The target is a PD-(D/E)XK endonuclease-like domain-containing protein.

Target sequence: MAAYLVTHSLLSSWLHLIRENPYEDLTTEGDPLAEFVLVLRREPTPRTEAMQNGIDFENLVTCIVNGHDDPNNPWSWAAGQIAAIINGGQLQFKARRKIQVRGMDVVLYGRLDALKAGTIYDIKFSKGYERGKFYSSTQHPTYMLLIPEAQTFSYLVSNGMDVWTECYRRDETPDICPIIADFFDWLDAFGLMDVFKEHWKAL

Starting minibinder: SETPRERFARRTALLFFRLLRYYGEQTVRLGLEGEDEAAFRYYLGLFRKMLANFQAFVAKHPDLLRRAFGR

Computed backbone of the complex, before any changes:
Amino acid sequence: MAAYLVTHSLLSSWLHLIRENPYEDLTTEGDPLAEFVLVLRREPTPRTEAMQNGIDFENLVTCIVNGHDDPNNPWSWAAGQIAAIINGGQLQFKARRKIQVRGMDVVLYGRLDALKAGTIYDIKFSKGYERGKFYSSTQHPTYMLLIPEAQTFSYLVSNGMDVWTECYRRDETPDICPIIADFFDWLDAFGLMDVFKEHWKAL
Amino acid sequence: SETPRERFARRTALLFFRLLRYYGEQTVRLGLEGEDEAAFRYYLGLFRKMLANFQAFVAKHPDLLRRAFGR
């Protein structure tokens, strides 16, 4: 029986299209759907500098957890603060869970940066942070479903110099399943369900 | 106040309008220019497909869309 892969990054890409740019995109030239269709087809996209910086920062945190400091790196103090929080946890933990949404078999999948003492941690490297930035994110709702024992999800945010923490308890985390159902309804409406089913088969 | 389902329906309909506008504008421009038959047929096909999809969407959700736009 075919099951289909869903990740928070797929849902986030979709919600960016739906929530962030409704009718104000009337001033934007080009096909507004084109970028998202590339995501659906799983076309490779080049890494941006911002994406590469995030990878480098997460690698630095991991190196510090493993006892390999890089004192000449300007991010080492911030990465060290995050390393101290997640030290002793399960790092880069892969999770998947079969669920059923809208009559479809779905494999929900995610890789956790750290799982420690009932808390899921996600490291965010970002130039700017303001309180509540992740309130409407699909990430903590997705990961809370993936790890039913977890009681808290913590975003560990840094710009390389400072560190912020934004936490969500299980009892304040919305269910991701209605969002996935809306996504499937949307795919049907735009004639994109077959593209999704072709490229997002779970094994 | 607008429910989450009404907001979703309204935003979905607005995206259909934006796509139809864009594909329609490209189709007319390319038809008037007459220089690229393959591009003309490409955008005309997209316009036709998106119009059919929008009609199906409206037919499936008439009361929801009426509420979403009827205020």
């Amino acid at each position: 029986m075919a099951a289909y892969l869903v990740t928070h990054s797929l849902l986030s890409s979709w919600l960016h299209l739906i929530r962030e740019n409704p009718y104000e995109d009337l001033t934007t030239e080009g096909d507004p759907l084109a970028e998202f269709v590339l995501v659906l087809r799983r076309e490779p996209t080049p890494r941006t500098e911002a994406m590469q910086n995030g990878i480098d920062f997460e690698n630095l945190v991991t190196c510090i957890v493993n006892g390999h400091d890089d004192p000449n790196n300007p991010w080492s103090w911030a990465a060290g603060q995050i390393a101290a929080i997640i030290n002793g946890g399960q790092l880069q933990f892969k999770a998947r869970r079969k669920i059923q949404v809208r009559g479809m078999d779905v494999v929900l999948y995610g890789r956790l940066d750290a799982l420690k003492a009932g808390t899921i941690y996600d490291i965010k490297f970002s130039k700017g942070y303001e309180r509540g930035k992740f309130y409407s994110s699909t990430q903590h709702p997705t990961y809370m479903l993936l790890i039913p024992e977890a009681q808290t999800f913590s975003y560990l945010v840094s710009n390389g110099m400072d560190v912020w923490t934004e936490c969500y308890r299980r009892d304040e985390t919305p269910d991701i399943c209605p969002i996935i159902a809306d996504f499937f309804d949307w795919l049907d409406a735009f004639g994109l369900m077959d593209v999704f089913k072709e490229h997002w088969k779970a094994l | 106040s607008e429910t989450p389902r009404e907001r979703f329906a309204r935003r979905t309909a607005l995206l259909f309008f934006r796509l139809l506008r864009y594909y329609g504008e490209q189709t007319v421009r390319l038809g008037l220019e007459g220089e690229d038959e393959a591009a003309f047929r490409y955008y005309l096909g997209l316009f036709r497909k998106m119009l059919a999809n929008f009609q199906a969407f409206v037919a499936k959700h008439p009361d929801l869309l009426r509420r979403a736009f009827g205020r």

Nothing here was measured; every structure and outcome is a computed prediction.

## Design 1: p.Arg10Pro

Versus the starting design, the p.Arg10Pro variant was predicted to be the weaker binder. Arg10, in the binder's first helix, had no steady target contact, yet proline left the binder without a reliable placement. Proline lacks the backbone hydrogen that a helix needs, so it probably distorted the fold.

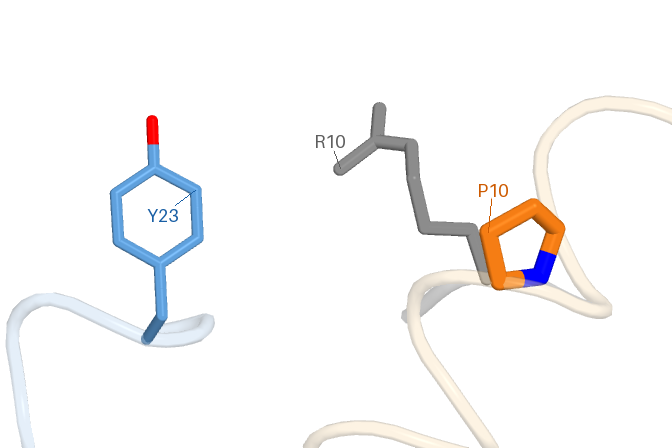
The p.Arg10Pro variant laid onto the earlier pose near target Tyr23, with the old side chain gray, the new one orange and target residues blue. Dashes in these pictures mark polar contacts in a single prediction; the discussion ignores those that don't recur across predictions.

## Design 2: p.Phe8Asn + p.Tyr22Ser

Predicted binding was impaired by p.Phe8Asn + p.Tyr22Ser. In the binder's first helix, Phe8 had rested against target Trp14, Asp182 and Trp186, and Tyr22 against target Gly30 and Asp31. With small polar groups replacing both rings, no convincing complex formed. Either loss could have been responsible.

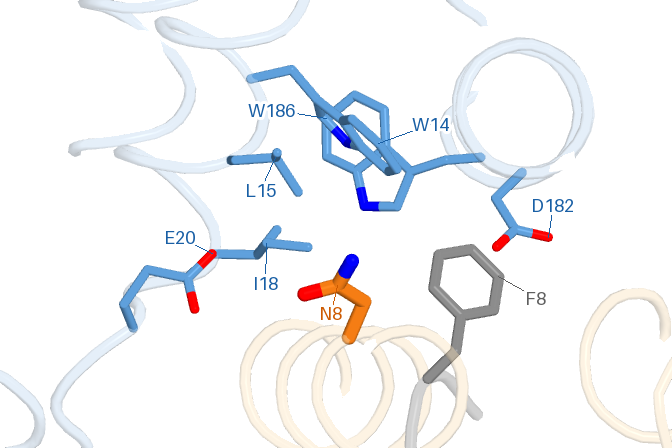
The p.Phe8Asn change with target Trp14, Leu15, Ile18, Glu20, Asp182 and Trp186.

## Design 3: p.Asn53Ser

Against the running best, p.Asn53Ser was predicted to leave binding about the same. Asn53, in the binder's second helix, only grazed target Ala189, Phe190 and Gly191. Serine hydrogen-bonded to the Ala189 backbone, and binder Arg11 gained contact with target Arg19, but with no evident benefit. The change was not kept.

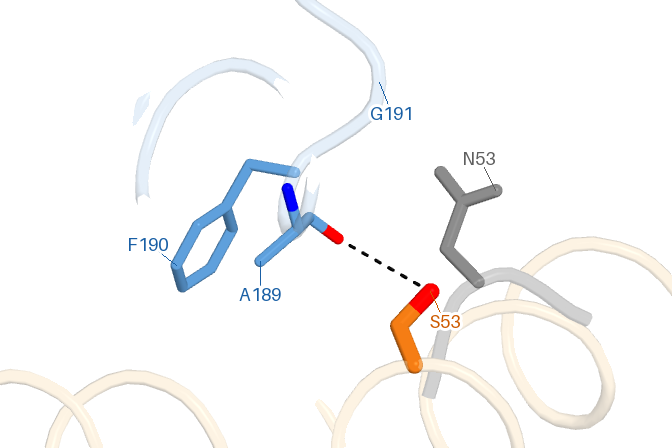
The p.Asn53Ser change beside target Ala189, Phe190 and Gly191.

## Design 4: p.Phe16His + p.Asn53Tyr

For p.Phe16His + p.Asn53Tyr, the computed verdict on binding was unfavorable. Binder Phe16, in the first helix, had covered target Ala189 and Phe190, and the variant's placement was uncertain. Histidine may have been too polar for that patch, or tyrosine too bulky beside it.

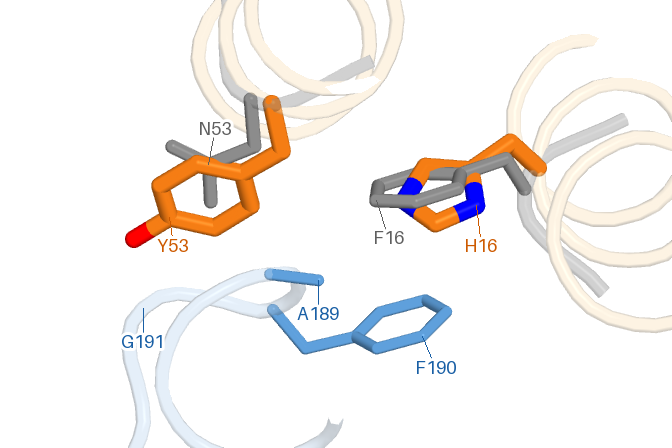
The p.Phe16His + p.Asn53Tyr variant laid onto the earlier pose, with target Ala189, Phe190 and Gly191.

## Design 5: p.Arg21Pro

The p.Arg21Pro variant was modelled as a weaker binder than the running best. Binder Arg21 only brushed target Leu26, so there was little contact to lose, yet no dependable binding mode remained. As at position 10, proline probably disrupted the first helix.

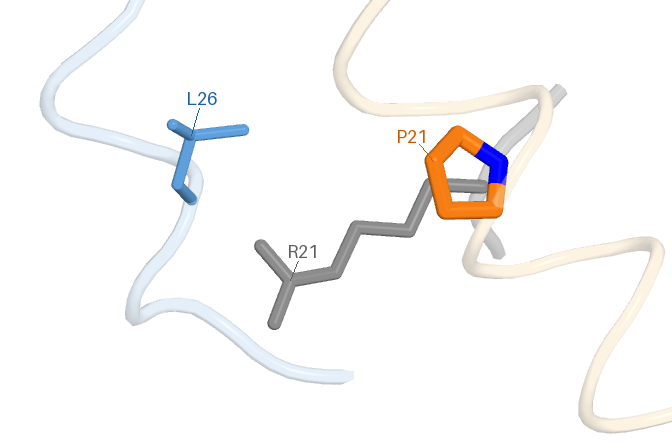
The p.Arg21Pro variant laid onto the earlier pose near target Leu26.

## Design 6: p.Phe16Val

Modelled binding suffered with p.Phe16Val. Without the Phe16 ring against target Ala189 and Phe190, the binder could not be placed with confidence. Valine is nonpolar but shorter and less comfortable in a helix, which suggests that hydrophobicity alone was not enough here.

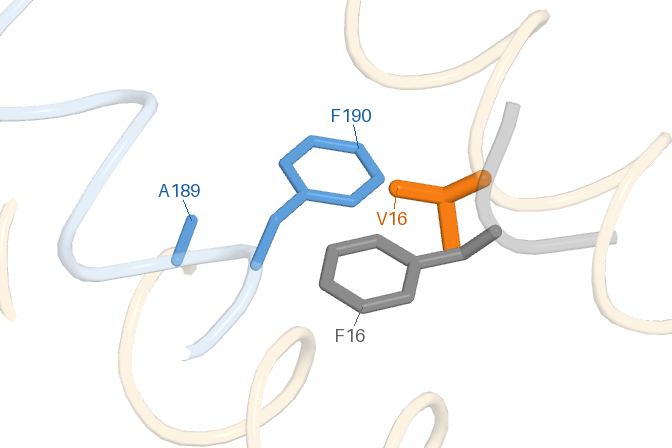
The p.Phe16Val change with target Ala189 and Phe190.

## Design 7: p.Phe8Trp + p.Glu25Asn

Against the running best, p.Phe8Trp + p.Glu25Asn was predicted to make a far better binder. Binder Trp8 kept the contacts with target Trp14, Asp182 and Trp186, reached Asp185, and hydrogen-bonded to the Asp182 backbone. Binder position 25 had no steady contact before or after, and binder Arg18 stopped resting against target Asp25.

Tryptophan's larger ring and its NH donor offer the likelier explanation, although that change was not tested alone. Both changes were carried into the new running best.

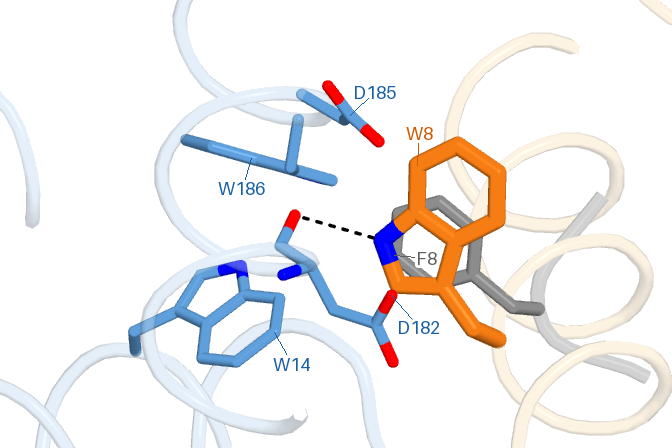
The p.Phe8Trp change among target Trp14, Asp182, Asp185 and Trp186.

## Design 8: p.Arg5Leu + p.Phe57Tyr

The predicted verdict on p.Arg5Leu + p.Phe57Tyr was strongly unfavorable. Binder Arg5, early in the first helix, had formed salt bridges with target Asp182 and Asp185, while Phe57, in the second, lightly touched target Ala189. The variant had no well-defined pose. Losing the positive charge is a plausible cause, though the added hydroxyl may also have mattered.

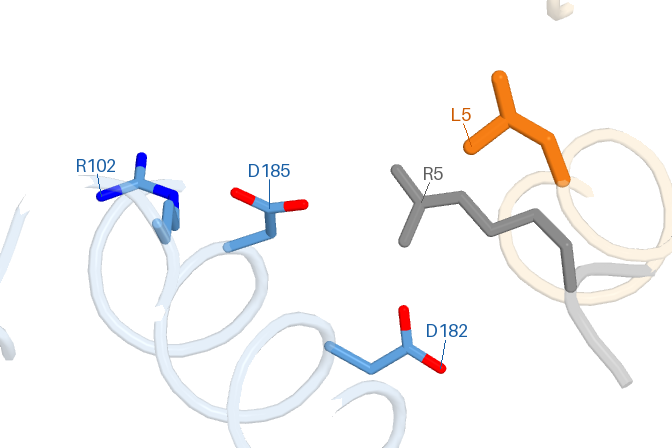
The p.Arg5Leu change with target Arg102, Asp182 and Asp185.

## Design 9: p.Tyr23Ile

Versus the running best, p.Tyr23Ile was expected to give a much weaker binder. Tyr23, in the binder's first helix, had lain against target Asp31 and hydrogen-bonded to it. Isoleucine has neither the reach nor the hydroxyl, which may be why no reliable complex emerged.

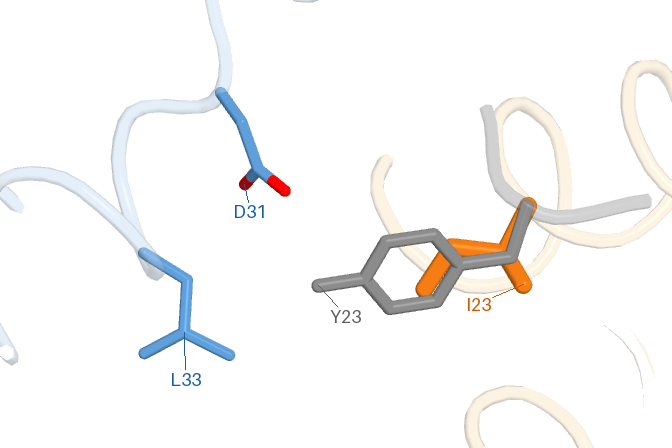
The p.Tyr23Ile change near target Asp31 and Leu33.

## Design 10: p.Phe16Trp

Predicted binding was badly impaired by p.Phe16Trp. Phenylalanine's fit against target Ala189 and Phe190 gave way to an uncertain pose, perhaps because tryptophan was too large. Together with the valine and histidine variants, this suggested a site suited to a nonpolar ring of phenylalanine's size.

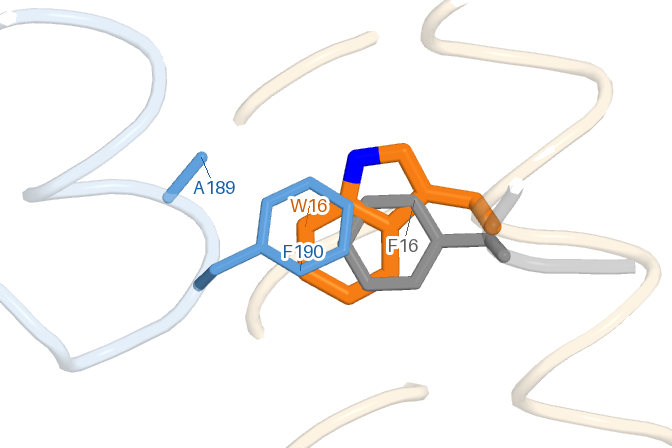
The p.Phe16Trp change with target Ala189 and Phe190.

## Design 11: p.Pro4Arg

Against the running best, p.Pro4Arg was predicted to yield a better binder. Pro4, at the start of the binder's first helix, had no steady target contact. Arginine lay against target Pro178 and formed a salt bridge with Asp182, so its long, positive side chain apparently suited this acidic stretch. The change joined the running best.

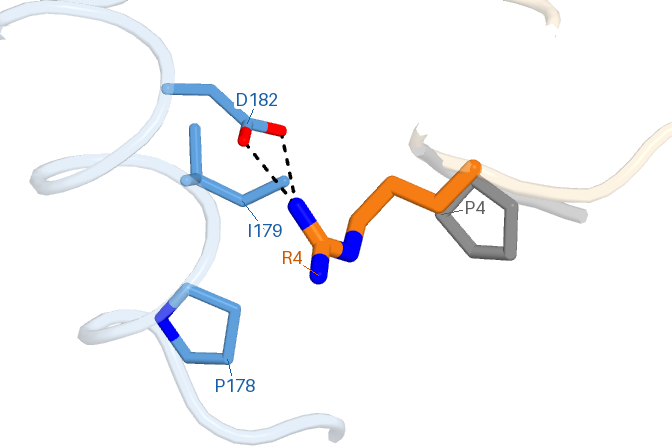
The p.Pro4Arg change beside target Pro178, Ile179 and Asp182.

## Design 12: p.Trp8Phe + p.Arg11Leu

For p.Trp8Phe + p.Arg11Leu, the binding prediction was unfavorable. Binder position 8 lost its contact with target Trp14 and its hydrogen bond to the Asp182 backbone. Binder Arg11 had leaned on target Ile18, whereas leucine only skimmed Ile18, Arg19 and Pro22.

The salt bridge from binder Arg10 to target Glu20 also disappeared. A new one from binder Arg21 to target Asp25, and closer contact between binder Phe57 and target Ala189, evidently did not compensate.

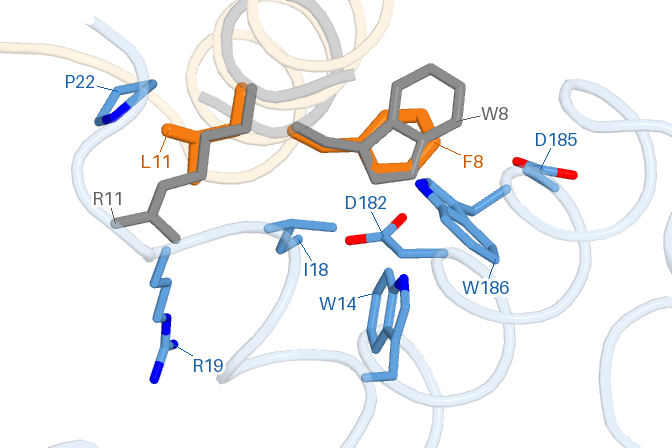
The p.Trp8Phe + p.Arg11Leu changes with target Trp14, Ile18, Arg19, Pro22, Asp182, Asp185 and Trp186.

## Design 13: p.Arg5Thr + p.Phe57Ile

The p.Arg5Thr + p.Phe57Ile variant was modelled as far weaker than the running best. It found no convincing position on the target. Threonine cannot replace binder Arg5's salt bridges to target Asp182 and Asp185, which again pointed to charge. However, binder Phe57, beside target Ala189, had again changed too, so the effects could not be separated.

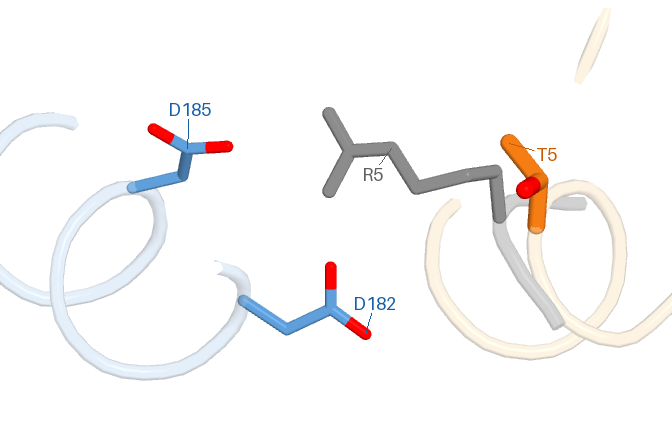
The p.Arg5Thr change with target Asp182 and Asp185.

## Design 14: p.Phe57Ser

Computed binding declined with p.Phe57Ser. Serine replaced a glancing contact on target Ala189 with a hydrogen bond to its backbone. Binder Leu15 also gained contact with target Pro32, and binder Lys60 formed a salt bridge with target Asp188. These gains do not explain the decline; perhaps the ring had supported the binder's own fold.

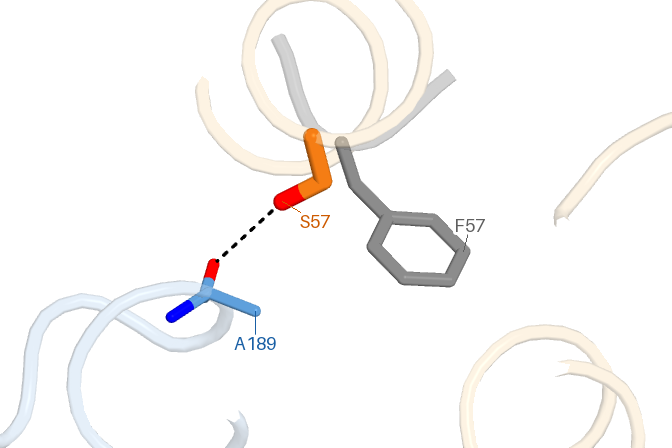
The p.Phe57Ser change beside target Ala189.

## Design 15: p.Asn53Lys + p.Gly70Phe

Against the running best, p.Asn53Lys + p.Gly70Phe was predicted to leave a far poorer binder. Binder Lys53 pressed against target Phe190, which asparagine had only grazed, while binder position 70, in a loop, still made no steady contact. The pose shifted, and binder Lys60 no longer sat near the like-charged target Arg102. The longer side chain at 53 may have displaced the binder, but neither change was tested alone.

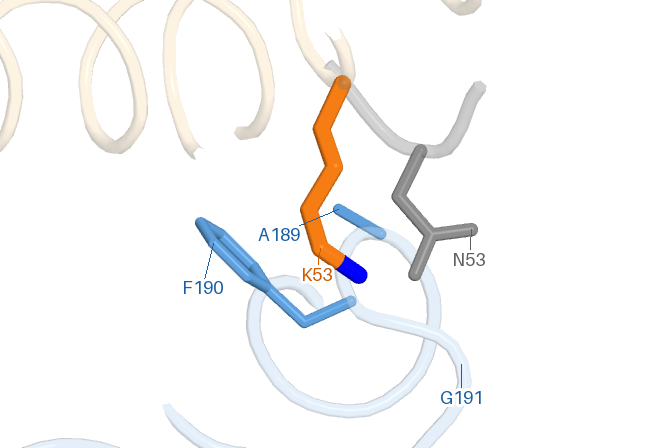
The p.Asn53Lys change with target Ala189, Phe190 and Gly191.

## Design 16: p.Ser1Gly + p.Trp8Phe

The modelled verdict on p.Ser1Gly + p.Trp8Phe was unfavorable. Neither residue at the binder's first position made steady contact, while Phe8 again gave up target Trp14 and the hydrogen bond to the Asp182 backbone. Losing the close approach of binder Lys60 to target Arg102 did not offset this, which strengthened the case for tryptophan.

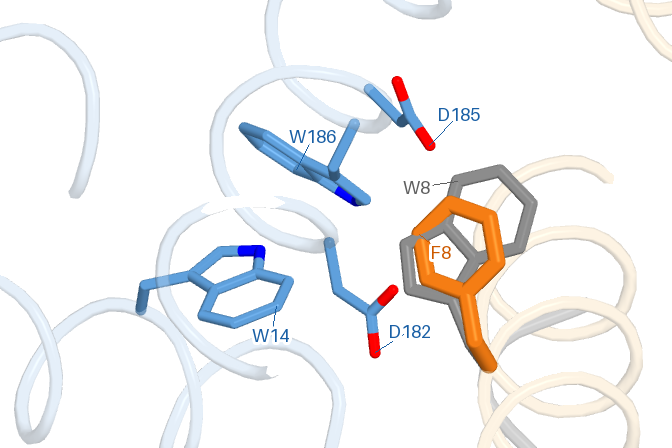
The p.Trp8Phe change among target Trp14, Asp182, Asp185 and Trp186.

## What this target wants

The overall best was design 11, carrying p.Pro4Arg + p.Phe8Trp + p.Glu25Asn. It was predicted to bind far better than the start, with a confidently modelled interface.

Final sequence: SETRRERWARRTALLFFRLLRYYGNQTVRLGLEGEDEAAFRYYLGLFRKMLANFQAFVAKHPDLLRRAFGR

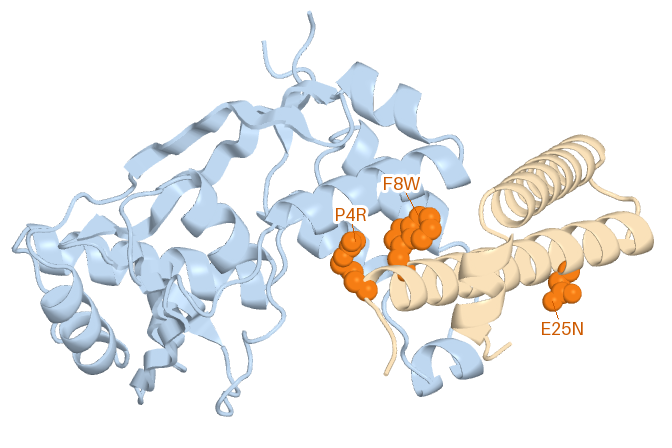
The whole final complex, with the target pale blue, the binder pale orange and side chains that differ from the start as orange spheres.

The predictions favored an interface carried by the binder's first helix. At one end, they favored arginines at binder positions 4 and 5, facing the target's acidic Asp182 and Asp185 patch, and tryptophan at 8, against target Trp14 and Trp186. In the middle, binder Thr12, Leu15, Phe16 and Leu19, joined by Met50 from the second helix, covered the nonpolar surface around target Phe190. Farther along, binder Tyr22 and Tyr23 met the target loop at Asp31, with Tyr23 supplying a hydrogen bond.

The predictions argued against prolines within the first helix, smaller or larger replacements for binder Phe16, and removing the rings of binder Tyr23 or Phe57. Less certainly, because the evidence came from paired changes, they also argued against losing the charge at binder position 5 or adding bulk at 53.